Fitting a nanobody to an acyl carrier protein

The starting design was a 119-residue nanobody set against an acyl carrier protein from Actinomycetes, touching it with all three CDR loops and part of its framework. The structures here are predictions, and each verdict on binding was computed from them, not measured.

Target sequence: MIPARDELIAQLRTMYAQALEFPVEVVTADVDLEAELGLDSLQNTMVLALATDRWRLPSSLGAQEPPTPLTVEAVADRILRSS

Starting nanobody: QWQLVESGGGLVQAGGSLRLSCTASGFTVSLVLTGWYRQTAGNEREWVAFINRRGETAYADSVKGRFTISRDNAKNTVYLQMNSLKPEDTAVYYCATTESTDEDAPRYWGQGTPVTVSS

Backbone model:
Amino acid sequence: MIPARDELIAQLRTMYAQALEFPVEVVTADVDLEAELGLDSLQNTMVLALATDRWRLPSSLGAQEPPTPLTVEAVADRILRSS
Amino acid sequence: QWQLVESGGGLVQAGGSLRLSCTASGFTVSLVLTGWYRQTAGNEREWVAFINRRGETAYADSVKGRFTISRDNAKNTVYLQMNSLKPEDTAVYYCATTESTDEDAPRYWGQGTPVTVSS
């Protein structure tokens, strides 16, 4: 159900690119989504909701404090630890 | 139908400034993702800056703090203000637009405007 780390990162990059409305090449795995790309808390909540539905993750994932810095890598690692 | 026309390129000394303009026709620039790319001889085009439909901006690391992208919706035009120019900024600059975030290089491109920064 949950893909391997590299594929998970690729899918999360696409999901964040859609939320931010930037091309996926702009959303690298290690970019600071908040500081560099302007991601806000509503956008992050929406991406985590999509991820939760797609991979049937615990609903508590979105209740945790976001990683600092908030990066696609950090989100992917959190998802893998919670599965 | 869809056209992008760049202007404002030229020769400038290092440390100088230029403002590039990209005027769109056939579509409304605020309804798409618009950005600037640049290309040096023998290399692939690289993204420089983007502005999204909400007016939020993103910059490549090599230009952060020196370049500013902006949009004037009344003129259907996107600008790239380039300050503190360096010889390594020498390139052909292209305005480009895409409707989709999922993949890929932009779908529509301007003709390019050359910028030369002399030392």

Numbering runs sequentially along each chain, with no antibody scheme applied. The nanobody gathered around a target loop made of Glu21, Phe22 and Pro23. Its Leu33, Phe50, Asn52, Ala58 and Thr101 surrounded Phe22, while its Arg53 and Arg54 formed salt bridges with Glu21. From the framework, Tyr37 and Trp47 met the target's Glu25, and Lys64 paired with the target's Glu36. Each trial made one or more swaps in the best nanobody so far, called the reference.

In the first trial, the Leu33Tyr/Glu103Pro variant lost predicted binding strength against the reference. Leu33 had rested against the target's Glu21 and Phe22, whereas tyrosine hydrogen-bonded to Glu21 and left Phe22. Glu103 had only grazed the target's Val24, but proline lay along the central loop. The pose shifted, and although the nanobody's Asp104 and Lys64 gained contacts, its Thr101 lost much of its packing. Neither swap could be blamed alone.

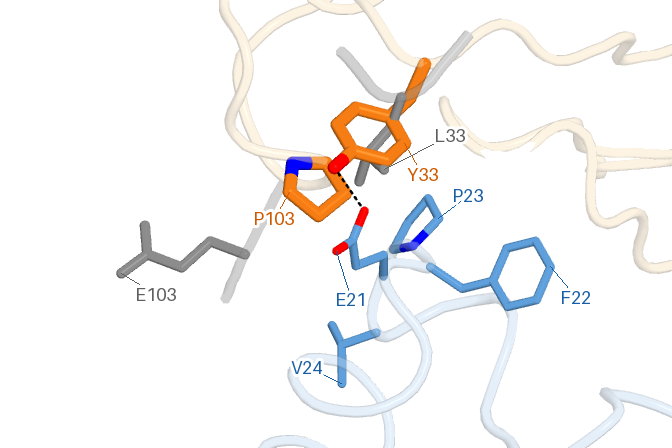
Leu33Tyr/Glu103Pro, with old side chains in gray, new ones in orange, and the target's Glu21, Phe22, Pro23 and Val24 in blue. Here and below, any dashes link polar atoms that lie close in one sampled model; the text follows the consensus of the predictions, so the two can differ.

Let's talk about Thr57Tyr/Asp102Ser. It left predicted binding about the same. Tyrosine, like threonine, only brushed the target's Phe22 and Glu36. Serine gave up Asp102's hydrogen bond to the target's Gln18, suggesting that this bond mattered little.

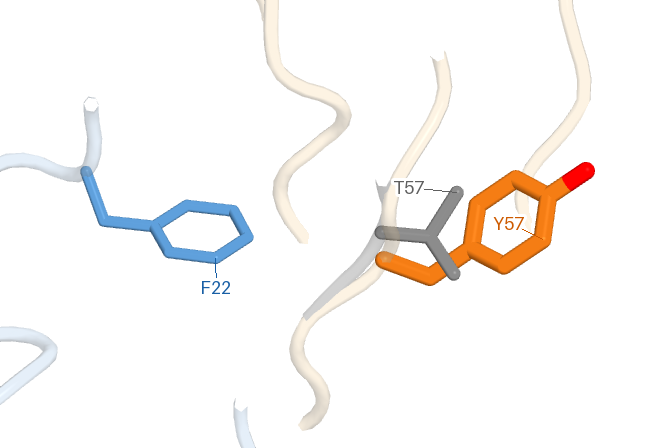
Thr57Tyr beside the target's Phe22.

The flag on Phe50Asn was a large predicted loss of affinity. The phenylalanine ring had covered the target's Phe22, Pro23 and Val26, and without it the nanobody could not be placed reliably. A small, polar amide was probably a poor substitute on so hydrophobic a patch.

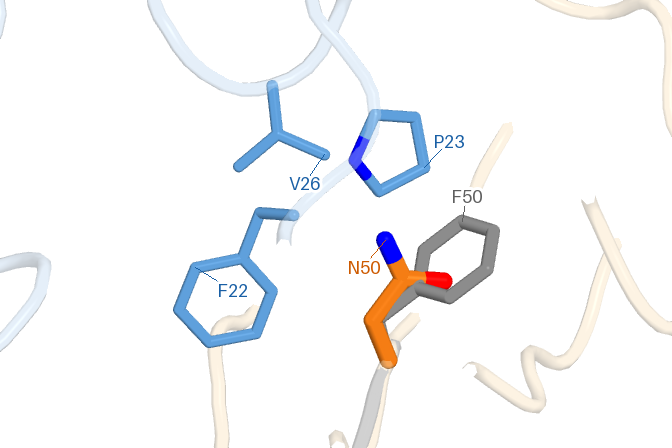
Phe50Asn laid onto the earlier pose, with the target's Phe22, Pro23 and Val26.

The modelled interaction of Leu33Ala/Asp102Thr kept roughly the strength of the reference. Alanine surrendered leucine's packing and just skimmed the target's Glu21 and Pro23. Threonine leaned on the target's Gln18 in place of the old hydrogen bond. Leucine's bulk seemed dispensable here, and the starting design remained the reference.

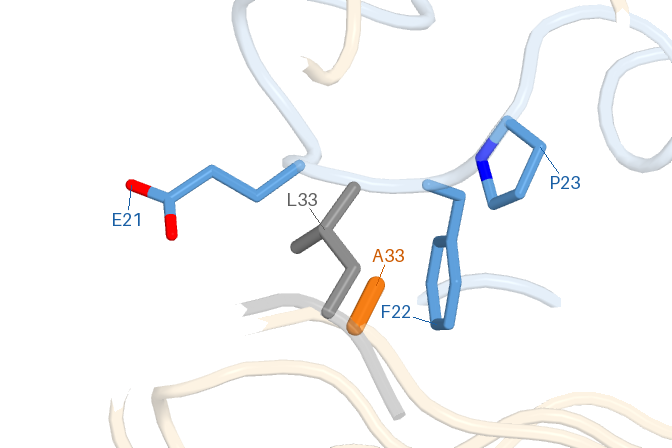
Leu33Ala with the target's Glu21, Phe22 and Pro23.

Next came Glu56Arg/Thr57Val, which helped predicted binding. Glu56 had hardly reached the target, but arginine settled against the target's Gly38 and hydrogen-bonded to its backbone. Valine stayed as peripheral as threonine. A long, positive hydrogen-bond donor plausibly suited this acidic target, though the arginine was not tested alone. Both swaps entered the reference.

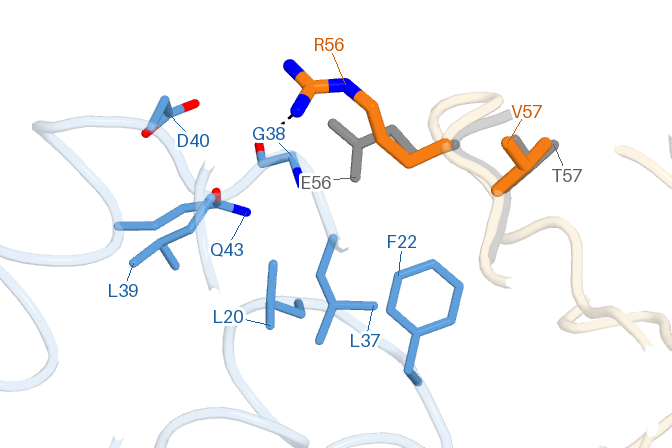
Glu56Arg/Thr57Val near the target's Leu20, Phe22, Gly38 and Asp40.

Arg53Phe/Val57Tyr was flagged for a steep drop in predicted affinity. Phenylalanine still touched the target's Glu21 but could not replace arginine's salt bridge, while position 57 kept its faint contacts. Since Tyr57 had been tolerated earlier, the missing charge was the likelier cause.

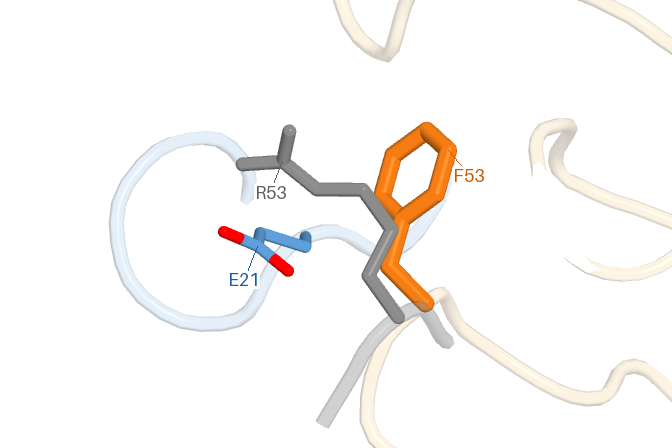
Arg53Phe beside the target's Glu21.

With Glu103Pro/Ala105Gly, the computed interaction gained strength over the reference. The contacts did not explain why: position 103 grazed the target's Val24 before and after, and position 105 had no lasting partner. Proline restricts a backbone and glycine frees it, so together they may have favored a useful CDR3 shape. Both were carried forward.

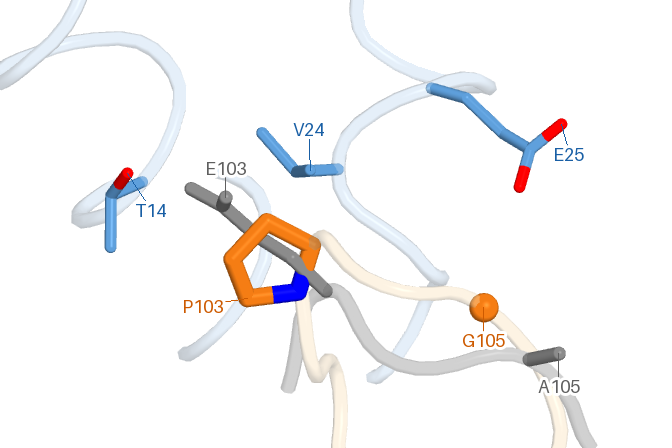
Glu103Pro/Ala105Gly with the target's Thr14, Val24 and Glu25.

Consider Leu33Tyr on its own. It hurt predicted binding badly. In this reference, leucine lay against the target's Phe22 and Pro23, and tyrosine went to Glu21 instead. Trading a nonpolar surface for a charged neighbor was probably a poor bargain.

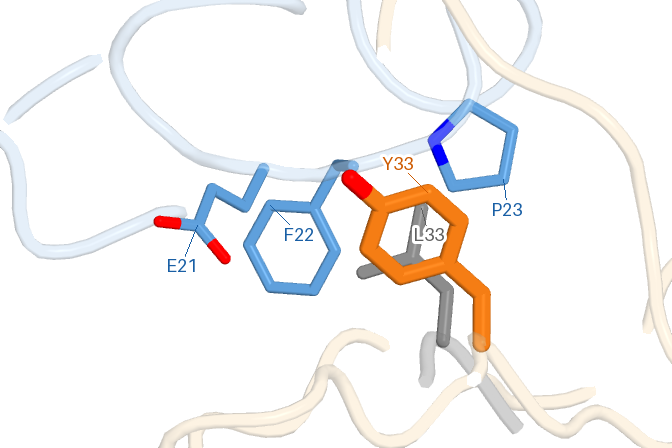
Leu33Tyr alongside the target's Glu21, Phe22 and Pro23.

The flag on Leu33Tyr/Val57Thr was a large expected affinity loss. Tyrosine again exchanged the target's Phe22 and Pro23 for Glu21, and threonine, still at the margin, offered no rescue. The nanobody's Asp61 also came near the target's Glu36, a potentially repulsive pairing that the starting design had shared.

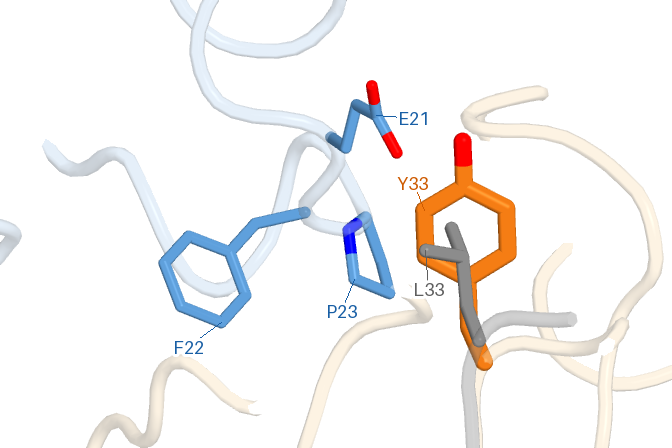
The Leu33Tyr swap of this pair, with the target's Glu21, Phe22 and Pro23.

The Arg56Gln/Thr101Val variant made a weaker predicted interaction than the reference. Glutamine preserved the hydrogen bond to the target's Gly38 backbone but lost arginine's packing and charge. Valine sat more snugly than threonine against the target's Gln18 and Glu21, and the nanobody's Asp61 again approached the target's Glu36. Arginine may have offered more than a hydrogen bond, although either swap could have been responsible.

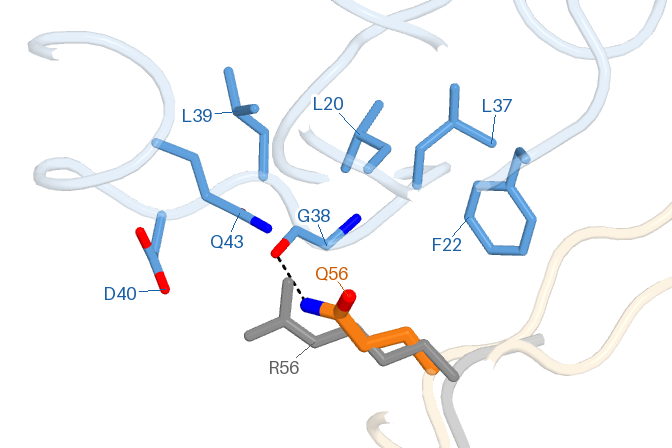
Arg56Gln near the target's Phe22, Leu37, Gly38 and Asp40.

Let's turn to Leu33Asp/Arg53Thr. It sharply reduced predicted binding and left no trustworthy pose to inspect. The pair put a charge where leucine had met the target's Phe22 and Pro23, and removed the arginine that had paired with its Glu21. Either change could have been costly.

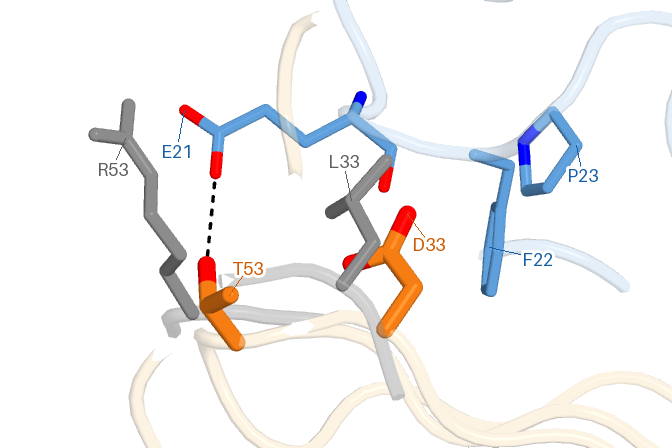
Leu33Asp/Arg53Thr with the target's Glu21, Phe22 and Pro23.

Thr101Ser/Arg107Gln was flagged as making little difference to predicted affinity. Serine rested on the target's Glu21, which threonine had only brushed in this reference, and position 107 had no steady contact either way. Neither swap was kept.

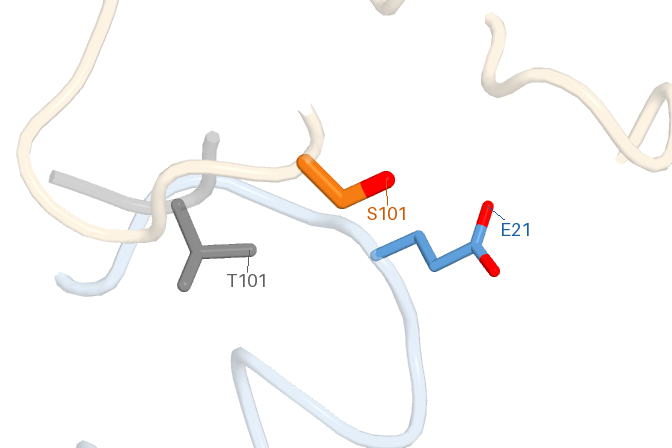
Thr101Ser beside the target's Glu21, with the old binder laid onto the new pose.

The modelled interaction of Arg53Asp was far weaker than that of the reference. A salt bridge with the target's Glu21 became a meeting of negative charges. As a lone swap, this was the cleanest evidence that position 53 favored a positive side chain.

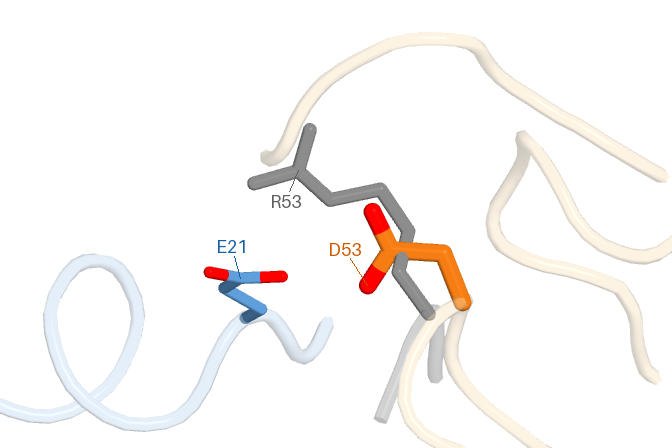
Arg53Asp next to the target's Glu21.

Then came Arg54Met/Arg56Ile, which hurt predicted binding. Arg54 touched the target only lightly in this reference, as did methionine. Isoleucine found the target's Phe22 but gave up the packing and hydrogen bond at Gly38. That loss, or the reduced positive charge facing an acidic surface, could have accounted for the result.

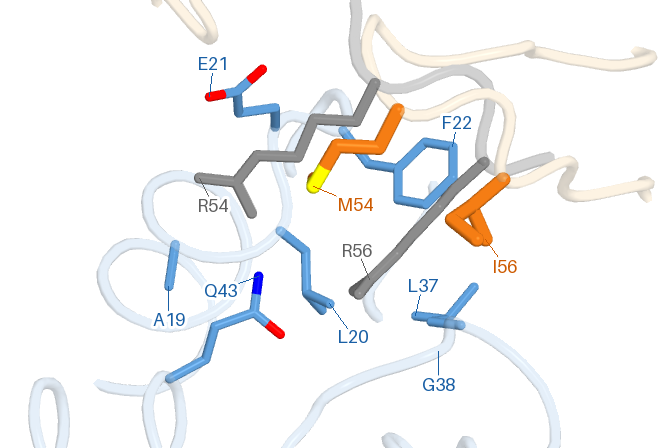
Arg54Met/Arg56Ile near the target's Leu20, Glu21, Phe22, Gly38 and Gln43.

The flag on Leu33Tyr/Asp102Tyr was a predicted affinity gain. This time Tyr33 kept leucine's contacts with the target's Phe22 and Pro23. Position 102 had no stable target contact before or after, yet it made the difference, because Leu33Tyr alone had fared far worse in the same reference. Perhaps replacing Asp102 helped steer the Tyr33 ring onto the nonpolar patch. Both swaps joined the reference.

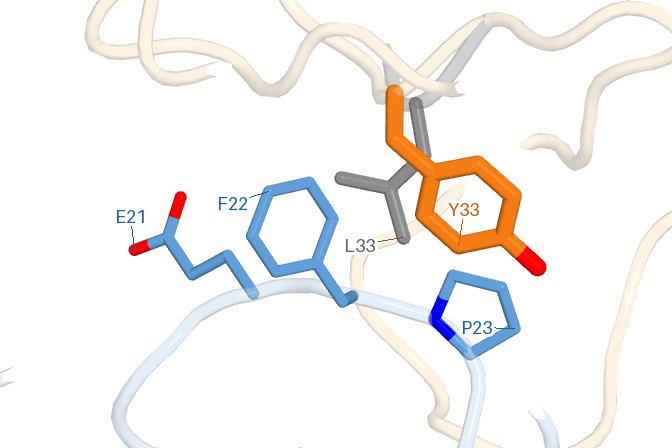
Leu33Tyr shown with the target's Glu21, Phe22 and Pro23.

With Val32Gly, the computed interaction gained strength over the reference. Neither valine nor glycine held a contact with the target, but the nanobody's Pro103 now packed against the target's Pro23. Removing the side chain may have let neighboring loops settle closer. The swap was kept.

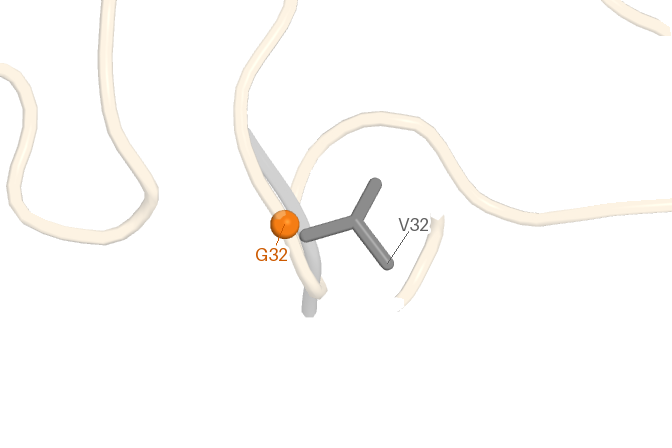
Val32Gly, with no target residue near enough to draw.

That variant was the best overall, with a confident modelled interface and far better predicted binding than the start. It carried Val32Gly/Leu33Tyr/Glu56Arg/Thr57Val/Asp102Tyr/Glu103Pro/Ala105Gly.

Final nanobody: QWQLVESGGGLVQAGGSLRLSCTASGFTVSLGYTGWYRQTAGNEREWVAFINRRGRVAYADSVKGRFTISRDNAKNTVYLQMNSLKPEDTAVYYCATTESTYPDGPRYWGQGTPVTVSS

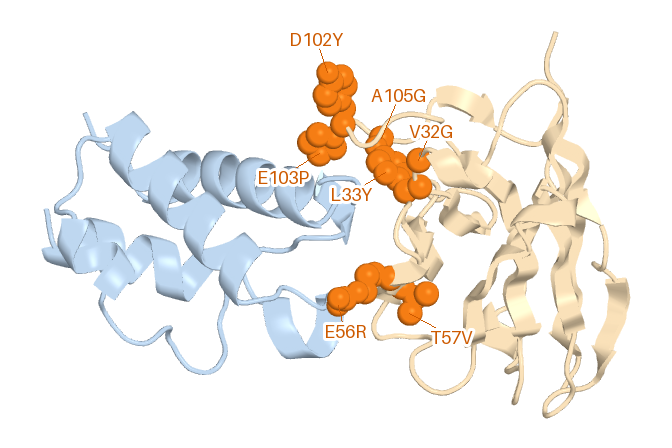
The final complex, with the target pale blue, the binder pale orange, and side chains that differ from the start as orange spheres.

Above all, the predictions favored a binder that covered the target's Phe22, Pro23 and Val26 with hydrophobic surface. The nanobody's aromatic Phe50 spanned that patch, supported by Trp47 and Ala58. Position 33 accepted leucine, and alanine in one pairing, while tyrosine was favored only alongside Tyr102, when it stayed on the patch. In the final model, the nanobody's Pro103 nestled against the target's Ala17, Gln18, Pro23 and Val24, with glycines at binder positions 32 and 105 possibly easing the fit.

Around that core, the predictions favored positive or hydrogen-bonding partners for the target's glutamates: Arg53 especially, and Arg54, for Glu21, Lys64 for Glu36, and Tyr37 for Glu25. The nanobody's Asn52 also bonded to the backbone of the target's Leu20, although neither it nor the framework was varied. Arginine was the preferred residue at binder position 56, even though it ended up against the target's Phe22 rather than Gly38. The changes to avoid were a small polar residue at 50, a neutral or acidic one at 53, and a ring at 33 that abandoned the hydrophobic patch for the target's Glu21.